Student: How does a binder hold a site where greasy side chains lie among positively charged ones? The target is carbon monoxide dehydrogenase from Chloroflexota, possibly just one domain, and the binder is a nanobody.

Target sequence: MTIRNPSVIWFRYLGGHGYGDITRNATGMKINGSYKLPADPETVWAILLDPDALAKSIPGAQSFTPAGDDAYEVDLSVGVAAIRGNYSGRVEVTDQQPTSSFRLLVEGKGAKGAVNGSALFTLSQGKPGETVVDVEGGGEVAGLFSRVGQRLLGGVAKLLMKQFFGGMKKQVQARVEAAAG

Starting binder: EVQLVESGGGLVEAGGSLRLSCVASGLTSRIKAMAWFRQVPGQEREFVSHIWWSSGKTYYADSVKGRFTISRDNAKNAMYLQMNELKPDDTAVYYCAAGLDSIDTDDIEILMEFWGQGTQVTVSS

Modelled complex:
């Protein structure tokens, strides 16, 4: 599988319904956000890419199993009404530039449909002892999810990203406190 | 399953008052939040007010603050919307909604899984 244009490739791979009508059954969304984590960029980098920290920060994660270099199979139980359900998926980290940036590729499917997405994470120095993580990306949804409006899907994506970074903040704080003590 | 039935809509003169009721039935012990939304044909559904079921904490859209009051009666599994100082701009179909999640969010609509059929409120000038 080639990942030069992951949203196009993932859309076809994750079960657009054949090449003829794949875009008719998909709803696109864009995400962006900026989050502050209380450590320097080197420390934040190590934690963002730590599988244990990832497993603890992904909302609803039930299992997080290595599936190759920088890739994981994930089972999720999501409790948000618009997308409530159990999902199986894959998360892959690509395009790493240590302490500076990386890209997450996400795919998943459950009874209500399928999702794929890609997001670029860019780390920069905030004030001393603080890292700013900028996230920019988007995704496609298929199946029953294509009937959920873009505004509601965007709200769900924002909520899930807020929960992820809330979990990551706890992981960063715990590691900084352990090192200090 | 949760079922929601609204009542209390009708025609009222500007400046008047109405009280909407929403009664929940079925698996109501799982409800964590309830809300009122409204919709004018051809427009997106608009948030009006919500209440967290356990705490009773309430939130209002800016357009209705001070005029509308949401309340609940846990024993009757009912939610109410007291609407005072009604304006023609309040004319809409009002929907009751309920959700099973207590997740903190800026958009309560994403938590709303069950919806009523709506009740028409018409405010004449």
């Amino acid at each position: 599988m080639t990942i030069r244009n992951p949203s196009v490739i993932w859309f076809r791979y994750l079960g657009g319904h054949g090449y003829g009508d794949i875009t008719r059954n998909a709803t696109g969304m864009k995400i962006n956000g900026s989050y502050k984590l209380p450590a320097d960029p080197e420390t934040v980098w190590a934690i963002l890419l730590d599988p244990d920290a990832l497993a603890k920060s992904i909302p609803g994660a039930q299992s997080f199993t290595p599936a190759g270099d920088d890739a994981y199979e994930v089972d999720l139980s999501v409790g948000v009404a618009a997308i409530r359900g159990n999902y199986s998926g894959r998360v892959e980290v690509t395009d790493q530039q240590p302490t500076s940036s990386f890209r997450l590729l996400v795919e998943g499917k459950g009874a209500k449909g399928a999702v794929n997405g890609s997001a670029l994470f860019t780390l920069s120095q905030g004030k001393p002892g603080e890292t700013v993580v900028d996230v920019e990306g988007g995704g496609e949804v298929a199946g029953l999810f294509s009937r959920v409006g873009q505004r509601l899907l965007g709200g769900v994506a924002k909520l899930l990203m807020k929960q992820f970074f809330g979990g990551m903040k706890k992981q960063v704080q715990a590691r900084v406190e352990a090192a200090a003590g | 399953e949760v079922q929601l039935v609204e009542s209390g809509g009708g025609l009222v003169e500007a400046g008047g008052s109405l009280r909407l009721s929403c009664v929940a039935s079925g698996l109501t012990s799982r409800i964590k939040a309830m809300a009122w939304f409204r919709q004018v044909p051809g427009q997106e559904r608009e948030f009006v007010s919500h209440i967290w079921w356990s705490s009773g904490k309430t939130y209002y859209a800016d357009s209705v603050k001070g005029r509308f009051t949401i309340s609940r009666d846990n024993a009757k599994n009912a939610m109410y919307l007291q609407m005072n100082e009604l304006k023609p701009d309040d004319t809409a179909v009002y929907y009751c909604a309920a959700g099973l999640d207590s997740i903190d969010t800026d958009d309560i609509e994403i938590l709303m899984e069950f919806w009523g059929q709506g009740t028409q409120v018409t405010v004449s000038s």

Tutor: It has to cover nonpolar surface while accommodating the neighboring lysines and arginines, here using its CDR3 loop. Every structure and outcome we discuss comes from computation rather than experiment. Numbering runs sequentially along each chain, without an antibody scheme. Each variant is compared with the template, the best design so far.

Student: Binder Met112 only grazes target Ala81. If the binder carried p.Met112Asn, would its predicted binding get stronger?

Tutor: No, it would weaken sharply, with no reliable placement on the target. So faint a contact doesn't explain that; perhaps methionine supports the loop's shape.

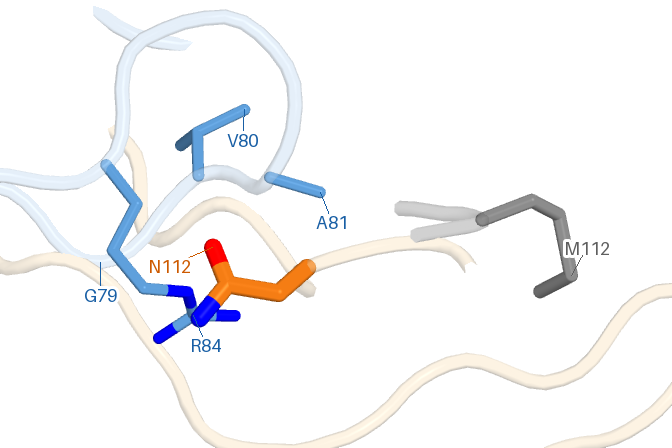
Binder p.Met112Asn overlaid on the template's pose near target Ala81 and Arg84, with the old side chain gray, the new one orange and target residues blue. Dashes in these pictures mark polar contacts in a single prediction; some don't hold up in repeat predictions, and the text doesn't count them.

Student: Binder Asp106 forms a salt bridge with target Lys158, and binder Leu111 brushes target Val80 and Ala81. Would you expect p.Asp106Gly with p.Leu111Val to help engagement?

Tutor: No, they should hinder it greatly, and the docking becomes uncertain. Glycine removes a charge and adds flexibility, while valine shortens a hydrophobic side chain. Either could be responsible.

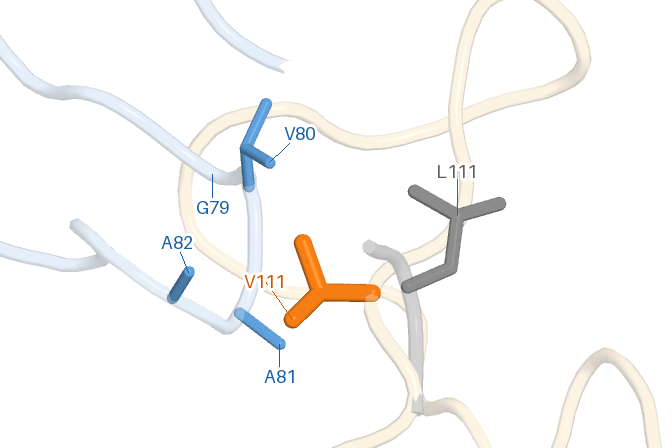
Binder p.Leu111Val overlaid on the template's pose near target Val80 and Ala81.

Student: Binder Asp101 pairs with target Arg84; binder Glu109 pairs with target Arg151 and rests against Leu152. Claim: a variant with p.Asp101Pro and p.Glu109Pro binds about as well as the template. True or false?

Tutor: False; it is predicted to bind far worse, with no dependable arrangement. Two acids disappear and two prolines constrain the backbone, so the causes can't be separated.

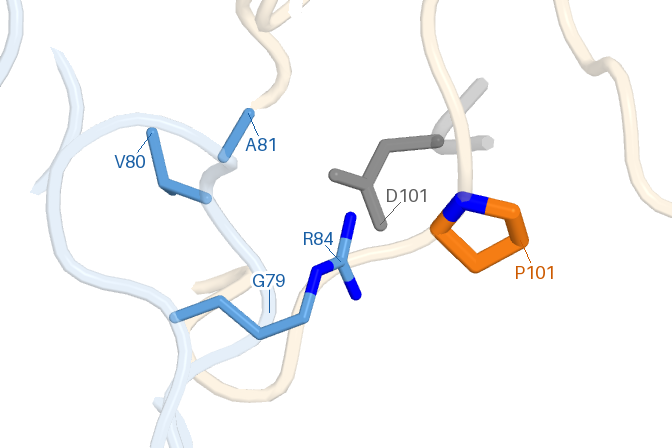
Binder p.Asp101Pro overlaid on the template's pose near target Ala81 and Arg84.

Student: Could p.Glu109Val alone, replacing that partner of target Arg151 and Leu152, cost the binder some grip?

Tutor: Yes, the predicted grip loosens greatly, and no convincing complex emerges. Valine is nonpolar like the target's leucine, but it probably can't replace glutamate's reach and charge beside the arginine.

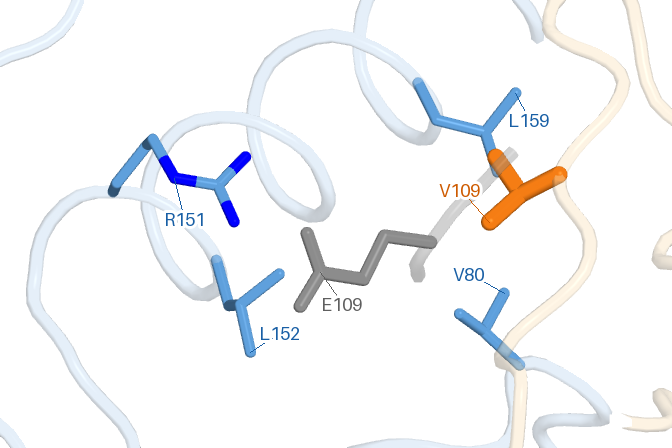
Binder p.Glu109Val overlaid on the template's pose near target Arg151 and Leu152.

Student: Binder Ile103 lies against target Leu159, and binder Asp107 pairs with target Arg151. Weaker or stronger: the binder with p.Ile103Leu and p.Asp107Glu?

Tutor: Much stronger in the prediction, so this becomes the template. Leu103 keeps the same partner. Glu107 keeps the salt bridge and also presses against target Arg151 and Leu152, plausibly thanks to its extra methylene. Binder Ile110 gains packing and a backbone hydrogen bond with target Ala82, although binder Asp101 and Asp106 lose their salt bridges. This pair alone can't tell us which substitution matters.

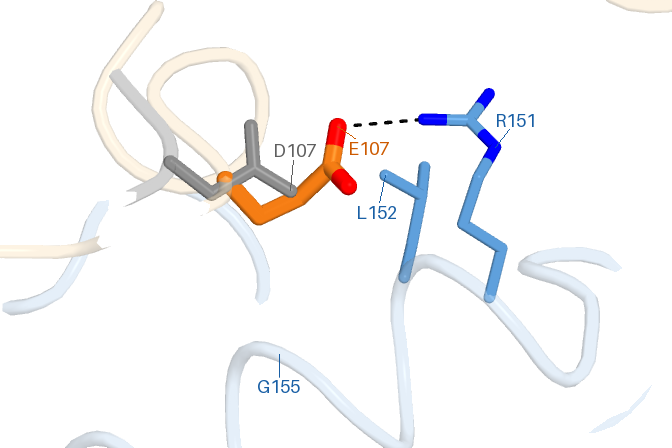
Binder p.Asp107Glu beside target Arg151, Leu152 and Gly155.

Student: Binder Leu103 now touches target Leu159. If the binder carried p.Leu103Pro, would its modelled binding get stronger?

Tutor: No, it would become much weaker. Proline still meets that leucine, but packing is lost between binder Glu107 and target Arg151, and between binder Ile110 and target Ala82. Its rigid ring may distort the loop.

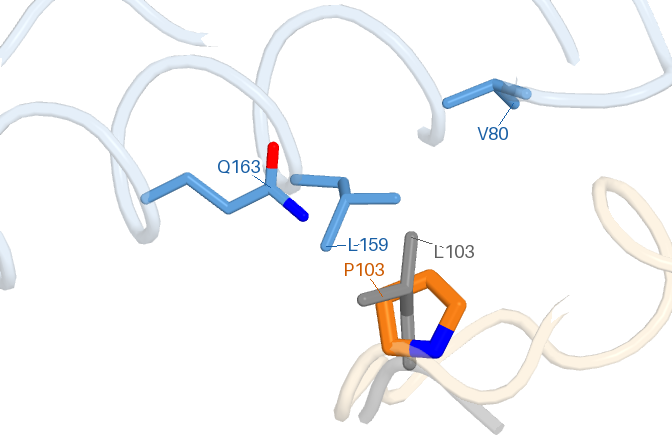
Binder p.Leu103Pro near target Val80, Leu159 and Gln163.

Student: Binder Asp104 makes a salt bridge with target Lys162. Would you expect p.Asp104Trp to help engagement?

Tutor: No, it should hinder it severely. Tryptophan only skims target Leu159 and Lys162, and binder Leu103 loses its hold on Leu159. Binder Asp106 regains its bridge to target Lys158, but that apparently can't offset trading a charge pair for poorly seated bulk.

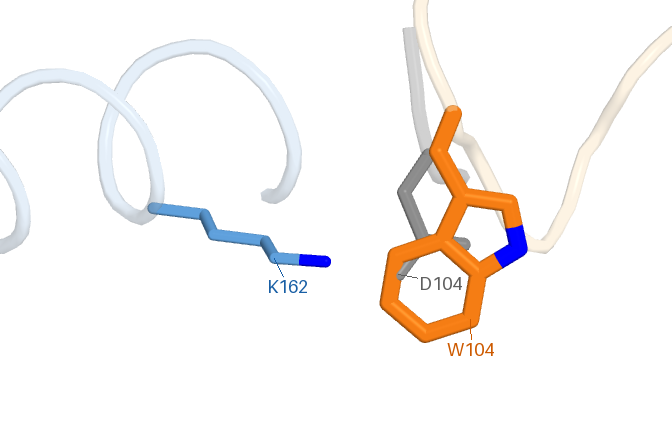
Binder p.Asp104Trp beside target Lys162.

Student: Binder Leu103 leans on target Leu159, while binder Asp106 hardly reaches target Lys158. Claim: the variant with p.Leu103Val and p.Asp106Tyr and the template bind about equally. True or false?

Tutor: False; predicted binding is far worse, and the binder's position is unresolved. Valine may be too short, or tyrosine may be a poor replacement for an acid near lysine.

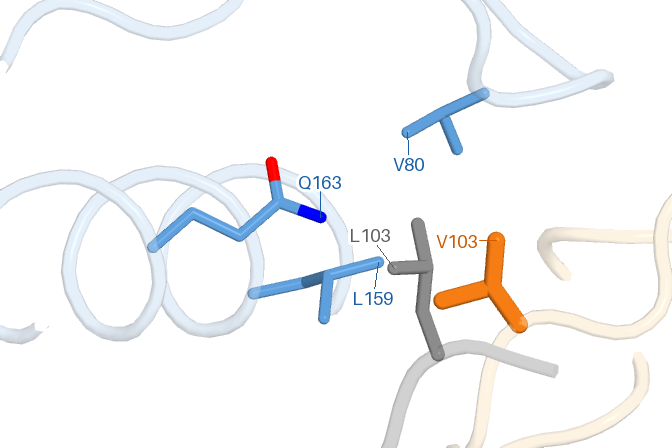
Binder p.Leu103Val near target Val80, Leu159 and Gln163.

Student: Binder Glu113 pairs with target Arg84. Could p.Glu113Leu cost some grip?

Tutor: Yes, the modelled grip loosens drastically, leaving no trustworthy placement. A purely greasy side chain may be unsuitable beside that arginine, though this doesn't tell us whether charge or just polarity is needed.

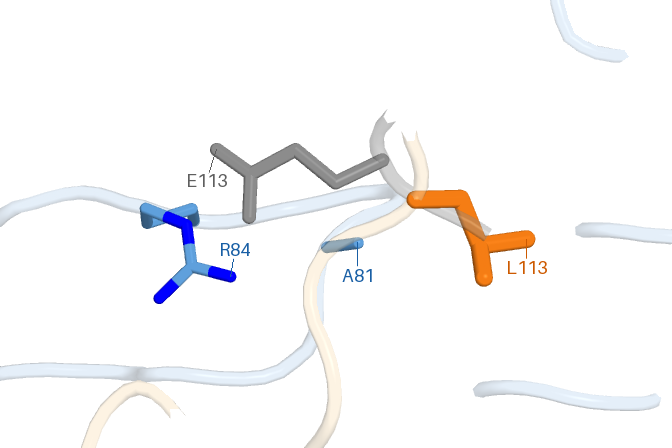
Binder p.Glu113Leu overlaid on the template's pose near target Ala81 and Arg84.

Student: Binder Glu107 bridges to target Arg151 and nestles against it and Leu152. Weaker or stronger: the binder with p.Glu107Asp?

Tutor: Far weaker, as predicted. Aspartate keeps the bridge but loses the packing. Binder Ile110 loses its contacts with target Val80 and Ala82. Binder Asp101 gains bonds to target Arg84 and the Ala81 backbone, but binder Arg30 also comes near Arg84, a like charge. This isolated reversal suggests glutamate's length contributes to the earlier gain.

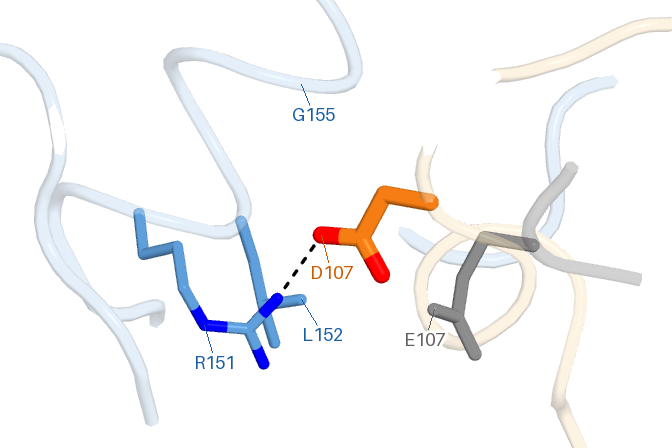
Binder p.Glu107Asp beside target Arg151, Leu152 and Gly155.

Student: Binder Asp101 lightly touches target Gly79, Val80, Ala81 and Arg84, and binder Glu113 pairs with that arginine. If the binder carried p.Asp101Glu and p.Glu113Asp, would its predicted binding get stronger?

Tutor: Yes, it would, and both enter the template. Glu101 settles against target Gly79, while Asp113 keeps the salt bridge and adds contact with target Ala81. Binder Asp106 again pairs with target Lys158. The exchanged lengths may suit this target loop better, but neither substitution earns the credit alone.

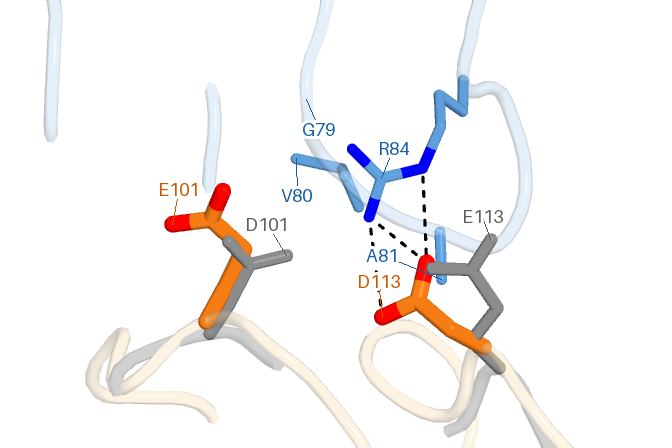
Binder p.Glu113Asp and p.Asp101Glu near target Gly79, Val80, Ala81 and Arg84.

Student: Binder Glu107 contacts target Arg151 and Leu152; binder Asp113 contacts target Ala81 and Arg84. Would you expect p.Glu107Asp with p.Asp113Glu to help?

Tutor: No, they should hinder engagement considerably. Glu113 keeps both contacts, but Asp107 retains only its salt bridge. Binder Asp106 loses its bridge, and binder Ile110 gains target Gly155 while losing Ala82 packing and a backbone bond to Ala81. Shortening position 107 is the likelier cause, since it is harmful alone too.

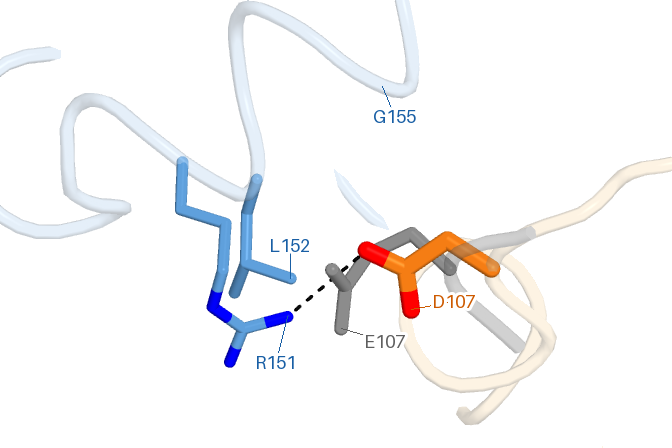
Binder p.Glu107Asp near target Arg151, Leu152 and Gly155.

Student: Binder Asp106 pairs with target Lys158. Binder Ile110 sits among target Val80, Ala82, Leu152, Val156 and Leu159, with backbone hydrogen bonds to Ala81 and Ala82. Claim: p.Asp106Glu with p.Ile110Leu leaves binding about equal. True or false?

Tutor: False; the variant is expected to bind much worse. Glu106 finds no lasting partner. Leu110 keeps the backbone bonds and helix contacts, adding target Gly155, but loses packing with Val80 and Ala82. Binder Glu107 also stops pressing on target Arg151. Shape may matter at either position, even with the chemistry conserved.

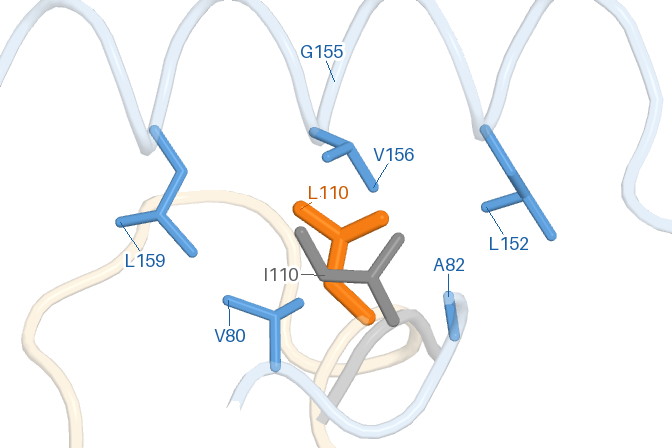
Binder p.Ile110Leu among target Val80, Ala82, Leu152, Gly155, Val156 and Leu159.

Student: Binder Leu111 brushes target Val80, Ala81 and Leu159, and binder Asp113 meets target Ala81 and Arg84. Could p.Leu111Trp with p.Asp113Trp cost some grip?

Tutor: Yes, the computed grip loosens greatly, and no credible docking remains. Two large rings may crowd the target loop, but their effects aren't separable.

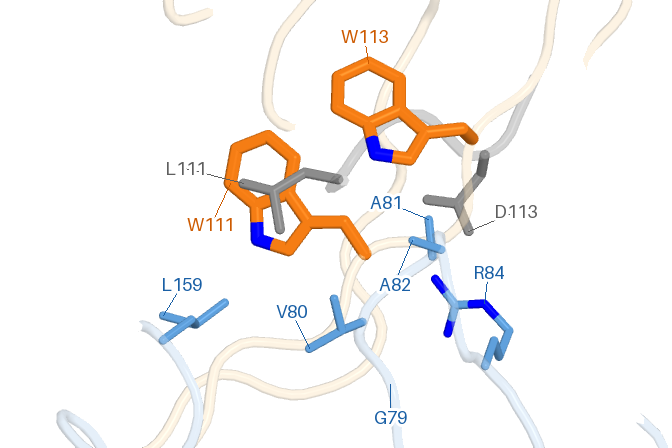
Binder p.Asp113Trp and p.Leu111Trp overlaid on the template's pose near target Val80, Ala81, Arg84 and Leu159.

Student: Binder Leu103 still rests on target Leu159. Weaker or stronger: the binder with p.Leu103Tyr?

Tutor: Stronger in the prediction, and it becomes the template. Tyrosine keeps that contact and reaches target Gly79 and Val80, although binder Ile110 loses packing with target Ala82. The ring seems to span the space between the target's helix and loop.

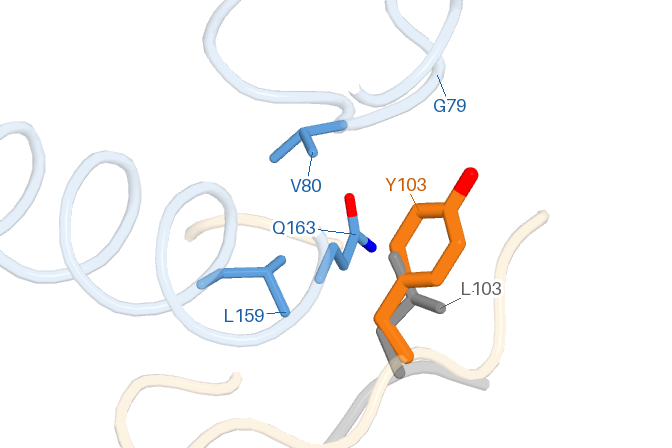
Binder p.Leu103Tyr near target Gly79, Val80, Leu159 and Gln163.

Student: Binder Glu107 has its salt bridge to target Arg151 and packing with Arg151 and Leu152. If the binder carried p.Glu107Trp, would its predicted binding get stronger?

Tutor: No, it would weaken greatly. Tryptophan gives up both partners and lies against target Gly155, while binder Ile110 regains target Ala82. Taken with aspartate, this suggests the position needs both charge and reach.

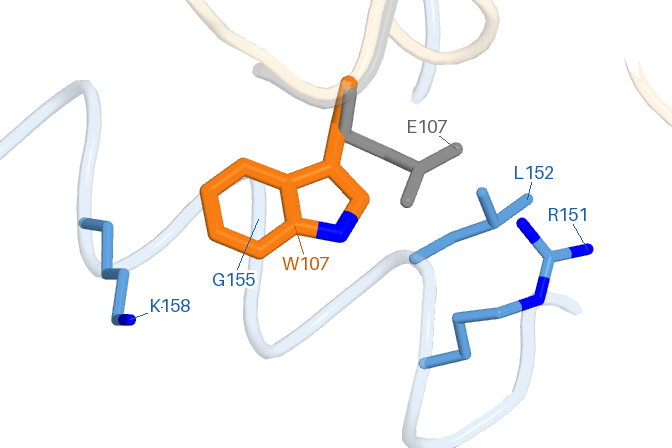
Binder p.Glu107Trp near target Arg151, Leu152, Gly155 and Lys158.

Student: Binder Asp113 touches target Ala81 and pairs with Arg84. Would you expect p.Asp113Asn to help engagement?

Tutor: No, predicted engagement seems about the same, so the template keeps aspartate. Asparagine retains the alanine contact without the salt bridge, and binder Ile110 regains target Ala82. Charge looks dispensable here; given the leucine result, polarity may matter more.

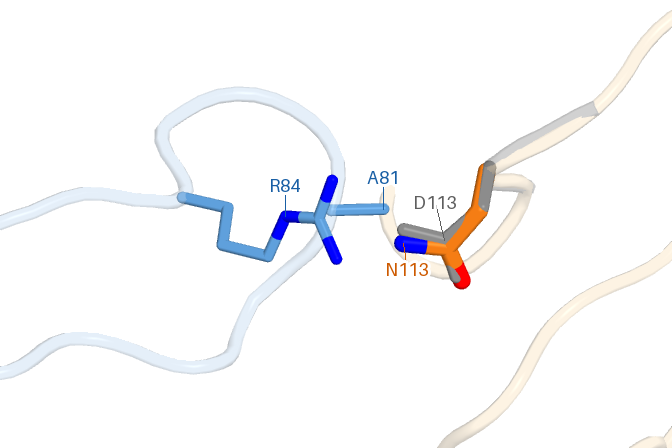
Binder p.Asp113Asn beside target Ala81 and Arg84.

Student: Binder Asp104 pairs with target Lys162, and binder Glu109 contacts target Arg151 and Leu152. Claim: the variant with p.Asp104Trp and p.Glu109Tyr matches the template. True or false?

Tutor: False; it is predicted to bind far worse, with no settled position. Two charge pairs are sacrificed. Tryptophan at 104 is already damaging alone, so tyrosine's share is unknown.

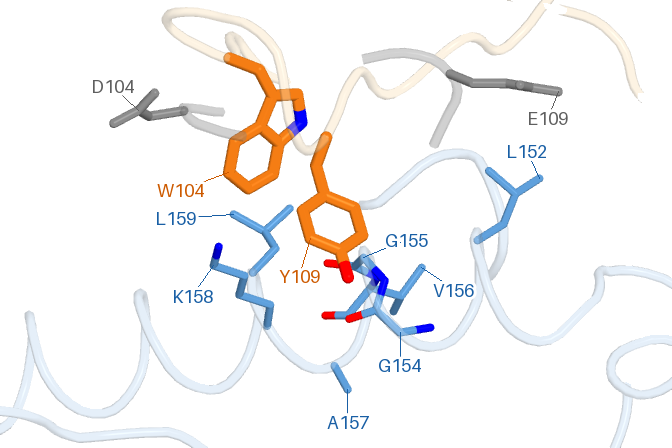
Binder p.Glu109Tyr and p.Asp104Trp overlaid on the template's pose near target Leu152, Gly155, Lys158 and Leu159.

Student: Which design is best overall?

Tutor: The one carrying p.Asp101Glu, p.Ile103Tyr, p.Asp107Glu and p.Glu113Asp relative to the start. Its predicted binding is far better than the starting binder's, and its interface is modelled with confidence.

Final binder: EVQLVESGGGLVEAGGSLRLSCVASGLTSRIKAMAWFRQVPGQEREFVSHIWWSSGKTYYADSVKGRFTISRDNAKNAMYLQMNELKPDDTAVYYCAAGLESYDTDEIEILMDFWGQGTQVTVSS

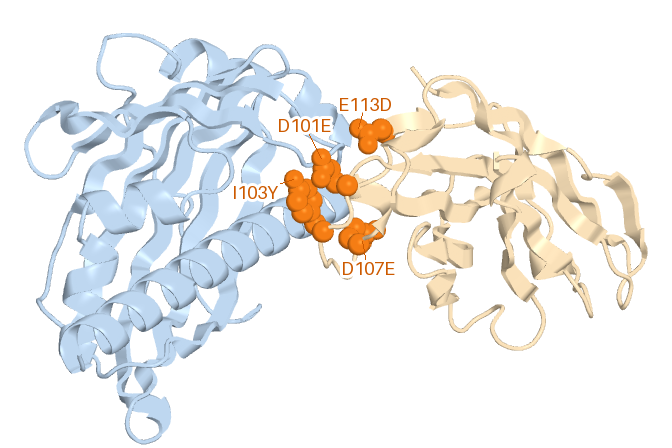
The whole final complex, with the target pale blue, the binder pale orange and side chains that differ from the start as orange spheres.

Student: So what does this target want from a binder?

Tutor: The predictions favor a hydrophobic center ringed by acids. Binder Ile110 fits among target Val80, Leu152, Gly155, Val156 and Leu159, with its backbone bonded to Ala81 and Ala82. Binder Tyr103 adds a ring spanning target Gly79, Val80 and Leu159.

Around them, the predictions favor binder Glu107 and Glu109, which both pair with target Arg151 and cover Leu152, and binder Asp104 facing target Lys162. Binder Asp106 pairs with target Lys158, binder Glu101 with target Arg84, and framework Glu44 with target Arg151, though their separate contributions are untested. Binder position 113 suits a small polar residue, aspartate or asparagine.

The predictions argue against shortening binder Glu107, putting proline at 103, replacing Met112 with asparagine, or trading the acids at 104, 107, 109 and 113 for greasy or bulky side chains.